# A helical minibinder against a cyanobacterial HD domain-containing protein

The binder covers a mostly helical face of an HD domain-containing protein from Cyanophyceae, where a band of hydrophobic side chains runs beside an acidic rim. All structures and binding effects described here come from computation, not measurement.

Target sequence: MAMVLSEYAPAGTDLFRAVKMLLIHDLVEIDAGDTFCFDVQGNQSKAEREQRAADRLFGLLPSEQGQELCQLWNEFEAQKTVTAQFATALDRIQPLLHNRQTQGGTWRIHSITRDQVIQRMQPIASGAPELWEFVQQTIETCVAAGYLKG

Starting binder, 94 residues: GLSSDEEAEKFFEEAKKKKEELEKKGPDIGKHIADFAVIALAFLAKSKNTDLALKVLELPKNYFEENDNEEYKRLKAKFQKVYDLFKFLIELNQ

A model of the two together, with the target as the first chain:
Amino acid sequence: MAMVLSEYAPAGTDLFRAVKMLLIHDLVEIDAGDTFCFDVQGNQSKAEREQRAADRLFGLLPSEQGQELCQLWNEFEAQKTVTAQFATALDRIQPLLHNRQTQGGTWRIHSITRDQVIQRMQPIASGAPELWEFVQQTIETCVAAGYLKG
Amino acid sequence: GLSSDEEAEKFFEEAKKKKEELEKKGPDIGKHIADFAVIALAFLAKSKNTDLALKVLELPKNYFEENDNEEYKRLKAKFQKVYDLFKFLIELNQ
């Protein structure tokens, strides 16, 4: 996924750093346990669980390397750099493509609407603007196919 | 300090110990898998230990191939994403 989409990285993106951010983010989720992105109550405790998981994981490494991962984690969570915004875009687009491939998957189970998905995907408009048109077309295709409610 | 090869062997021995723990623990599987991946990232930072980093990640990968358990389906998928990202990092580093 990230390899295929790497050509859509905006000017100034450090692709190697963005992929490290994604990897670190996924590791933290594995350690902390994931939360369905539309689960409001689960998401309230998510940040605390993820920060505890991040602190534990980075503490397994020698101090210098642990601090490097901590800096990557903080940059990703802040979403202020071009690199972090691109990493966020890649993180958000994966569930969209997975739900298309599974013919609505979790969207149908949880009665997710077109507008909810558009709102969740909104960071892609800034983080990977060349992907934004594709994202919008994918959403409309899924609505037309009945995978996602209009 | 110590050469990168000596650090790699230390972290590989730690990974082997965690594999034994993985085989003994059901509810802590996610934390052990995350530990393997963090250790593999340390090997990648040393660059010339990319083969060893992949060997560390093969331990949890083989665990999921040997355990077709519906309970682990989501965790297996998340680990597969981590594994694919790690391979992409290696390609970018070359």
């Amino acid at each position: 996924m990230a390899m295929v989409l790497s050509e859509y990285a905006p000017a100034g993106t450090d692709l190697f750093r963005a992929v490290k951010m994604l990897l670190i983010h996924d590791l933290v989720e594995i350690d902390a346990g994931d939360t369905f992105c539309f689960d409001v109550q689960g998401n309230q405790s998510k940040a605390e669980r993820e920060q505890r998981a991040a602190d534990r994981l980075f503490g397994l490494l020698p101090s210098e390397q642990g601090q490097e991962l901590c800096q990557l984690w903080n940059e990703f969570e802040a979403q202020k750099t071009v690199t972090a915004q691109f990493a966020t875009a890649l993180d958000r687009i994966q569930p969209l493509l997975h739900n298309r491939q599974t013919q609505g998957g979790t969207w149908r189970i949880h009665s997710i609407t077109r507008d909810q998905v558009i709102q969740r995907m909104q960071p892609i408009a800034s983080g990977a603007p060349e992907l934004w048109e594709f994202v919008q077309q994918t959403i409309e295709t899924c609505v037309a196919a009945g995978y996602l409610k209009g | 300090g110590l050469s990168s090869d000596e650090e790699a062997e230390k972290f590989f021995e730690e990974a082997k110990k965690k594999k034994e723990e993985l085989e003994k623990k059901g509810p802590d599987i996610g934390k052990h898998i995350a530990d393997f991946a963090v250790i593999a990232l340390a090997f990648l930072a040393k660059s010339k230990n990319t083969d060893l980093a992949l060997k560390v990640l093969e331990l949890p990968k083989n665990y999921f191939e040997e355990n077709d358990n519906e309970e682990y389906k989501r965790l297996k998928a998340k680990f597969q994403k981590v594994y694919d990202l790690f391979k992409f990092l290696i390609e970018l580093n070359q």

The target's band runs from L15, F16 and V19 through L23, L27 and I30 to L57 and L61, bordered by D26, D31 and D34, with the basic R56 near D31. The binder lays its second and fourth helices across this surface, while its first reaches target P62. Each variant is compared with the parent sequence, meaning the best design so far.

## F11->Y + I33->L + L89->V + L92->Q

This variant is predicted to be severely damaging. In the binder's fourth helix, L89 touches target F16, V19 and K20, and L92 touches L15, F16 and V19. The shorter valine reaches only V19, and the polar glutamine makes no steady contact. Binder positions 11 and 33 also let go of target P62 and I30, respectively. Lost hydrophobic contact is the likely cost, though no single substitution can be blamed.

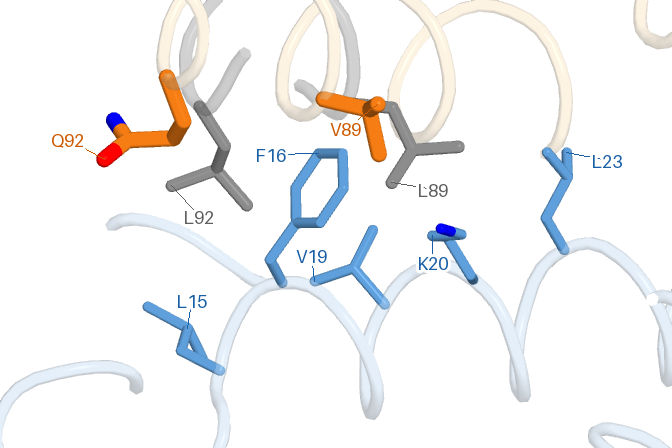
Binder L89->V and L92->Q near target L15, F16, V19, K20 and L23, with old side chains gray, new ones orange and target residues blue. Here and below, any dashes link polar atoms that lie close in one sampled model; a bond that most other predictions lack is treated as absent in the text.

## A15->I + K31->E + A42->L + L85->V

Predicted affinity is much lower. Binder K31, in the second helix, forms a salt bridge with target D31 and a hydrogen bond to its backbone. Glutamate gives up both and pairs with target R56 instead, which may be a poor exchange. Binder L42 touches target L61 and Q65 but loses alanine's backbone hydrogen bond to Q65, while binder V85 keeps target L23 and loses L22. Binder position 15 stays out of contact.

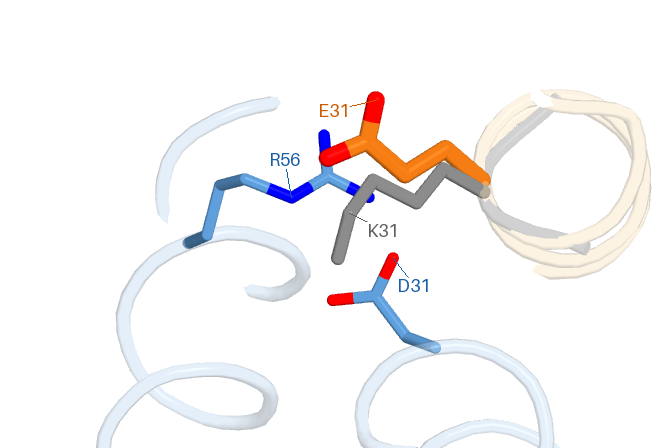
Binder K31->E beside target D31 and R56.

## G30->Q + A34->K

The pair is predicted to be damaging. Binder A34 nestles against target D31 and L57, whereas lysine touches only D31, and nearby binder K31 loses its salt bridge and hydrogen bond. Glutamine at binder 30 finds no steady partner where glycine grazed target I30 and D31. Hydrophobic contacts appear further along the second helix, but the long side chains probably crowd this end.

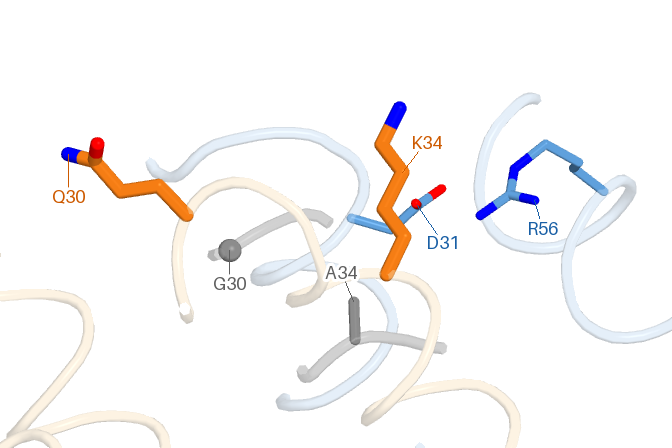
Binder A34->K and G30->Q near target D31 and R56, with the old binder laid onto the new pose.

## A42->L + K78->L + V82->G

These substitutions lower predicted affinity. In the fourth helix, binder K78 forms salt bridges with target E29 and D34; leucine trades them for contact with L23, D26, L27 and I30. Binder V82 rests against target D26 and L27, but glycine, which also tends to weaken helices, only brushes L23. Binder L42 meets target L61 and again lacks the hydrogen bond to Q65. The binder shifts, and its K31 loses its bonds to target D31, so the new contacts seem to come at the expense of the original fit.

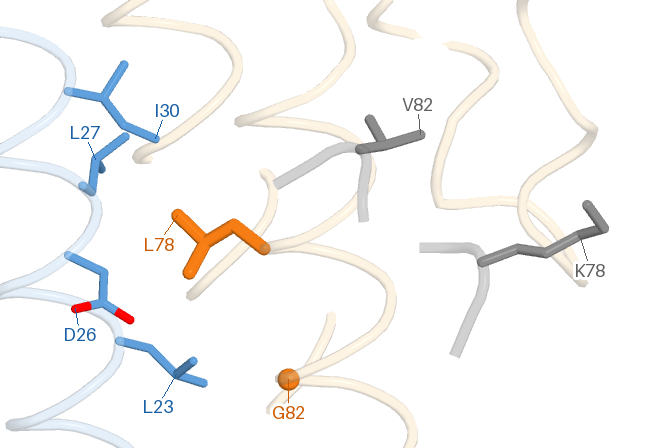
Binder K78->L and V82->G near target L23, D26, L27 and I30, with the old binder laid onto the new pose.

## G30->S + K31->E + A34->E

Predicted affinity is far lower, and the binder cannot be placed reliably, so its new contacts are unknown. In the parent sequence, all of these binder positions lie near target D31. Putting glutamates in place of a lysine and a snug alanine would plausibly repel that aspartate.

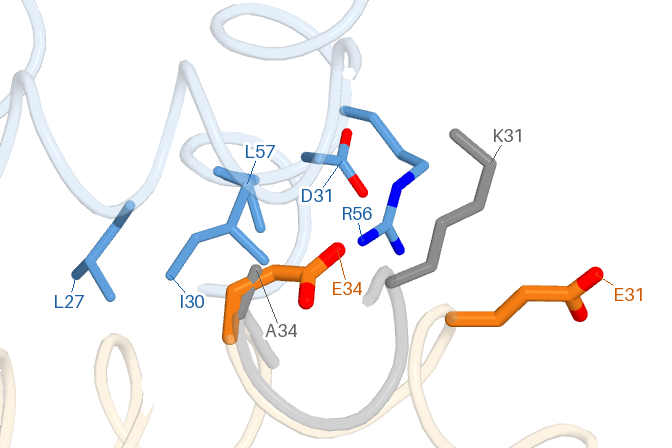
Binder A34->E and K31->E, with target L27, I30, D31, R56 and L57.

## A34->F + K81->R

This combination is predicted to be highly damaging. Binder R81 retains lysine's contact with target D26 and adds salt bridges to D26 and D91. Binder F34, however, touches target I30 in place of D31 and L57. Binder K31 loses its hydrogen bond, I33 its hydrophobic contact and R74 its salt bridge. As with lysine at 34, bulk probably disturbs a close fit, although the arginine is not tested alone.

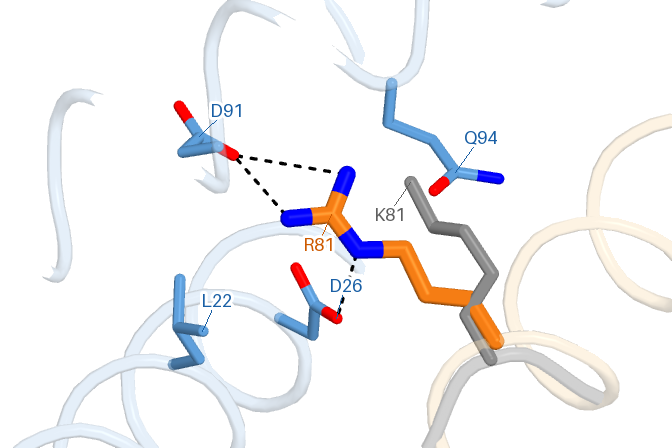
Binder K81->R near target L22, D26, D91 and Q94.

## K31->A + L85->F + L89->V

The result is a much lower predicted affinity. Binder A31 makes a backbone hydrogen bond to target R56 but cannot pair with D31. Binder F85 keeps target L22 and L23 and adds Q94, while binder V89 loses K20 and the neighboring L92 loses V19. Removing the charge at 31 and shortening 89 both echo earlier setbacks, so phenylalanine's own effect is unclear.

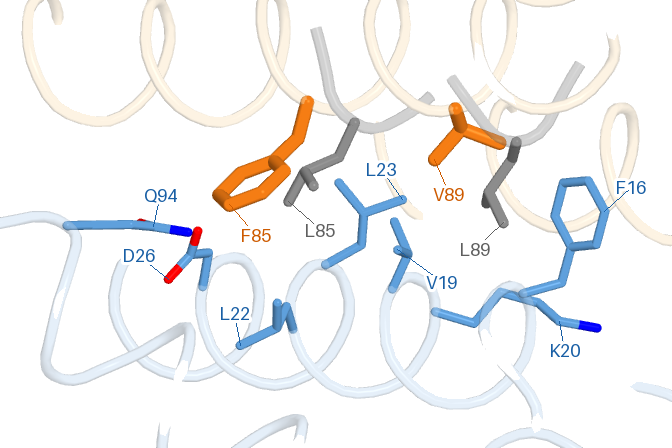
Binder L85->F and L89->V near target F16, V19, K20, L22, L23, D26 and Q94.

## K31->R + A37->L

This variant is predicted to be advantageous and becomes the parent sequence. Binder R31 preserves the salt bridge with target D31, loses the backbone hydrogen bond and leans against R56 despite their like charges. Binder L37, in the middle of the second helix, meets target L27 as alanine did, presumably burying more of it. Binder F11 and L41 also gain contact with target L61 and I24, respectively. Either substitution could account for the gain.

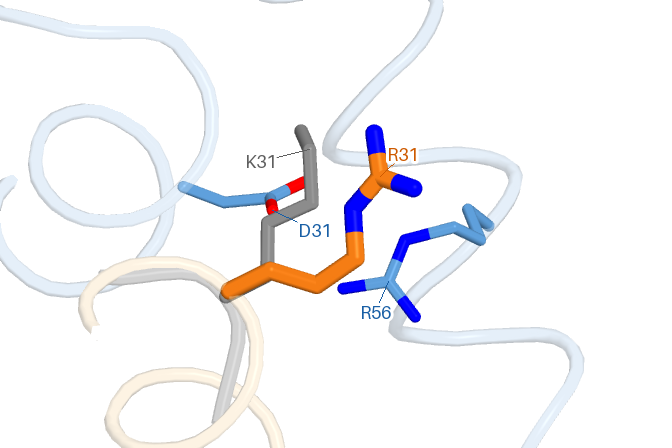
Binder K31->R beside target D31 and R56.

## F11->L + E14->K + G30->S

Predicted affinity is higher, and these substitutions are carried forward. In the first helix, binder L11 maintains the contacts with target L61 and P62, while K14 donates a hydrogen bond to the backbone of target L60, where glutamate had no steady partner. Binder S30 settles against target I30, as does A34. The first helix seems better attached, and serine's presence here suggests that the glutamates were the trouble in its earlier variant.

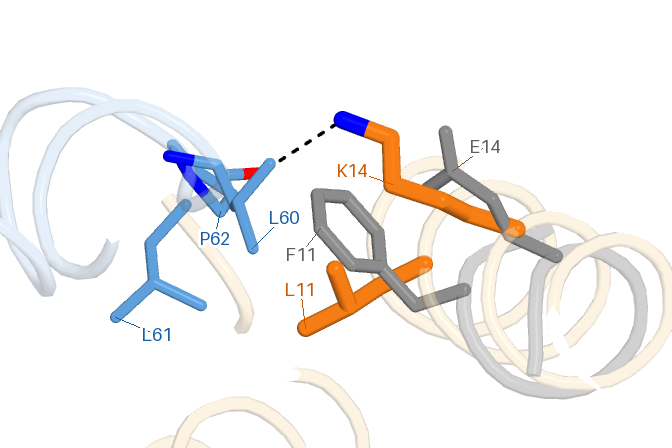
Binder F11->L and E14->K near target L60, L61 and P62.

## L37->T + K81->I

Together these are predicted to be damaging. In the parent sequence, binder K81 now forms a salt bridge with target D26 and a hydrogen bond with Q94. Isoleucine can make neither and merely touches Q94. Binder T37 still meets target L27, but offers it less nonpolar surface. Both changes could contribute.

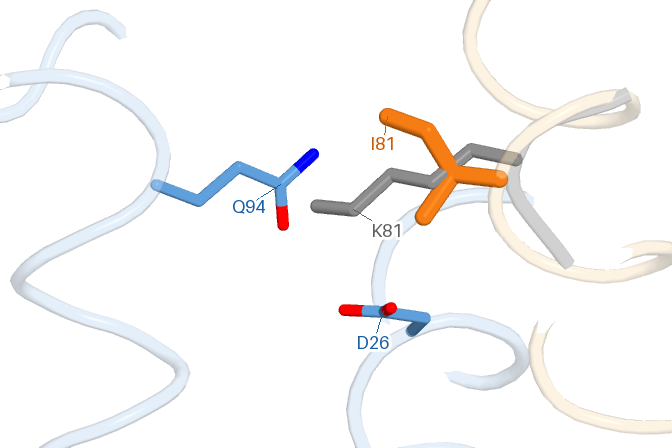
Binder K81->I beside target D26 and Q94.

## R31->K + L37->A + A53->N

Predicted affinity drops sharply. Binder K31 remains near the like-charged target R56, here without a salt bridge to D31. Binder A37 still touches target L27, and position 53, in the third helix, has no steady target contact either way. Binder L2, L11 and A34 lose contact with target Q65, P62 and I30, respectively, as they did with threonine at 37. That shared pattern suggests leucine at 37 helps seat the binder.

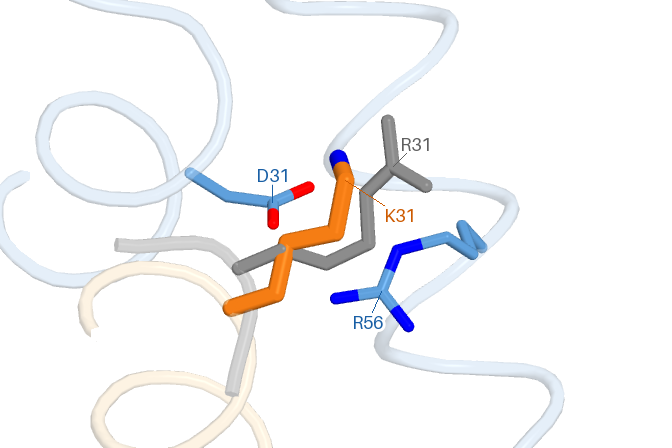
Binder R31->K beside target D31 and R56.

## L85->K + L92->A

These substitutions are predicted to be tolerated, with about the same outcome as the parent sequence, which is retained. Binder K85 preserves contact with target L22 and L23, probably through its hydrocarbon stem, and adds a salt bridge with D26. Binder A92 keeps target F16 but loses L15, and binder K81 loses its hydrogen bond to Q94. Gains and losses may cancel.

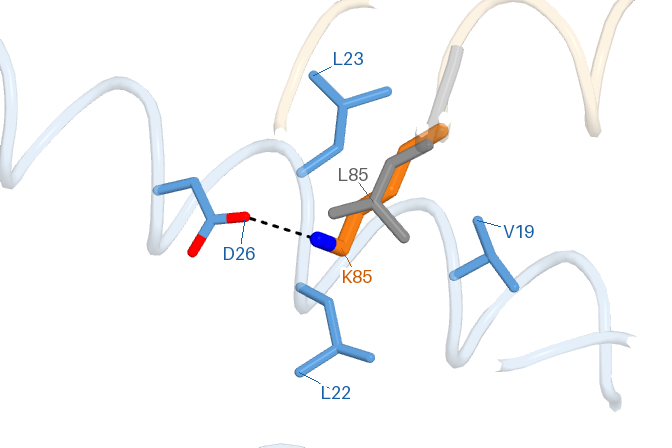
Binder L85->K near target V19, L22, L23 and D26.

## V38->L + L92->Y

This pair is predicted to be very damaging. Binder V38 fits among target L27, L57 and L61; leucine loses L27 and reaches L60 instead. Binder K14 also loses its hydrogen bond to L60, as though the larger residue displaces the neighboring helix. Binder Y92 touches target F16 but not L15. Alanine showed that same loss in a tolerated variant, so excess bulk at either position is a likelier explanation.

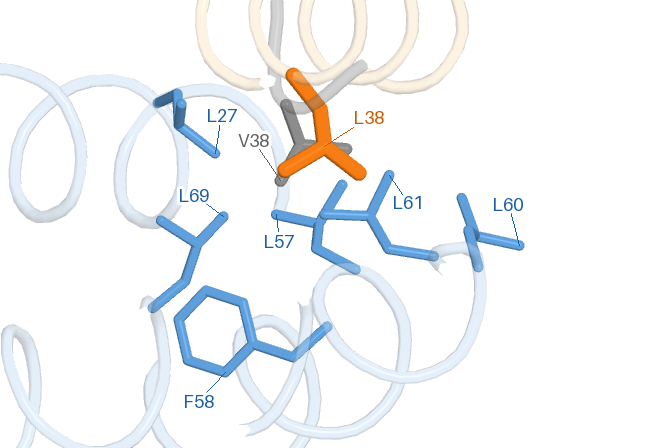
Binder V38->L among target L27, L57, F58, L60, L61 and L69.

## R31->K + L44->I + Y63->F + L85->E

Predicted affinity is higher, making this the new parent sequence. Binder K31 holds the salt bridge with target D31, regains the backbone hydrogen bond and no longer sits close to R56. Lysine thus appears to suit this site when L37 is present. Binder I44 just grazes target F16, and position 63 stays off the interface. Binder E85 keeps contact with target L22 and L23 but brings a like charge near D26, so its contacts do not explain the gain.

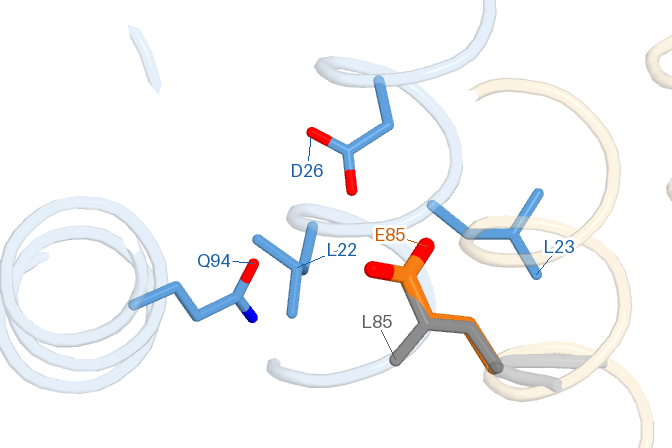
Binder L85->E near target L22, L23, D26 and Q94.

## F86->L + L92->A

The variant is predicted to be damaging, and the parent sequence stands. Binder L86 touches target L23 as phenylalanine did, with a smaller surface. Binder A92 keeps target F16 but loses L15 and V19, and binder L2 and L11 lose contacts at the far end. Since alanine at 92 was tolerated alongside K85, the cost may come from position 86 or from thinning both sites together.

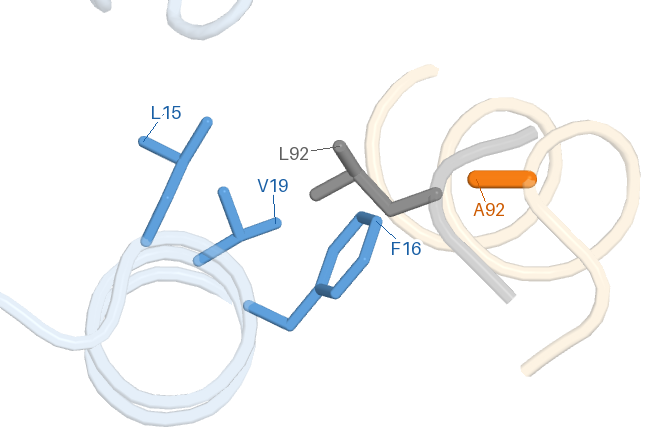
Binder L92->A near target L15, F16 and V19.

## The best design

The best design is the one produced by R31->K + L44->I + Y63->F + L85->E. Relative to the start it carries F11->L + E14->K + G30->S + A37->L + L44->I + Y63->F + L85->E. Its predicted affinity is far higher, and its interface is modelled with confidence.

Final sequence: GLSSDEEAEKLFEKAKKKKEELEKKGPDISKHIADFLVIALAFIAKSKNTDLALKVLELPKNFFEENDNEEYKRLKAKFQKVYDEFKFLIELNQ

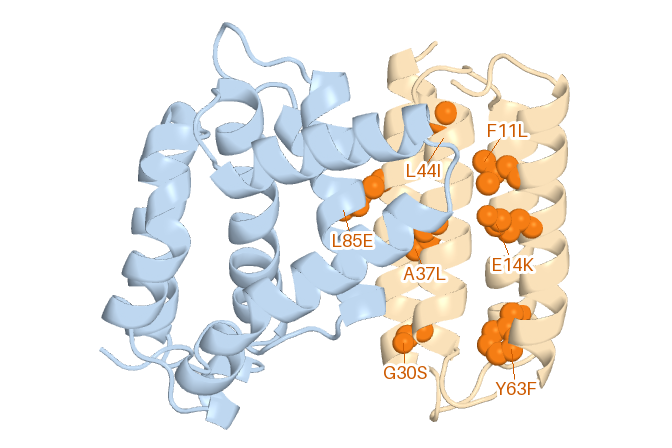
The final complex, with the target pale blue, the binder pale orange and side chains that differ from the start as orange spheres.

## What this target wants from a binder

The predictions favor closely fitted hydrophobic side chains along the target's band, though every preference is inferred from combined substitutions. In the binder's second helix, that means A34 against target I30, D31 and L57, leucine at 37 against L27, V38 among L27, L57 and L61, and L41 against L23 and I24. In the fourth, binder V82 and F86 cover target L23, while F88, L89 and L92 cover the patch around V19. Binder L11 extends the interface to target L61 and P62.

At the edges, the predictions favor positive side chains: lysine or arginine at binder 31 for target D31, K78 for D34, K81 for D26 and Q94, and K14 for the L60 backbone. Binder D35 supplies the opposite charge for target R56. Binder position 85 accepts either charge on a side chain long enough to reach target L22 and L23.

The predictions argue against removing the positive charge at binder 31, enlarging 34, 38 or 42, shrinking 37, 82, 86 or 89, and placing glutamine or tyrosine at 92. They also caution against trading the lysines at 78 and 81 for hydrophobic residues.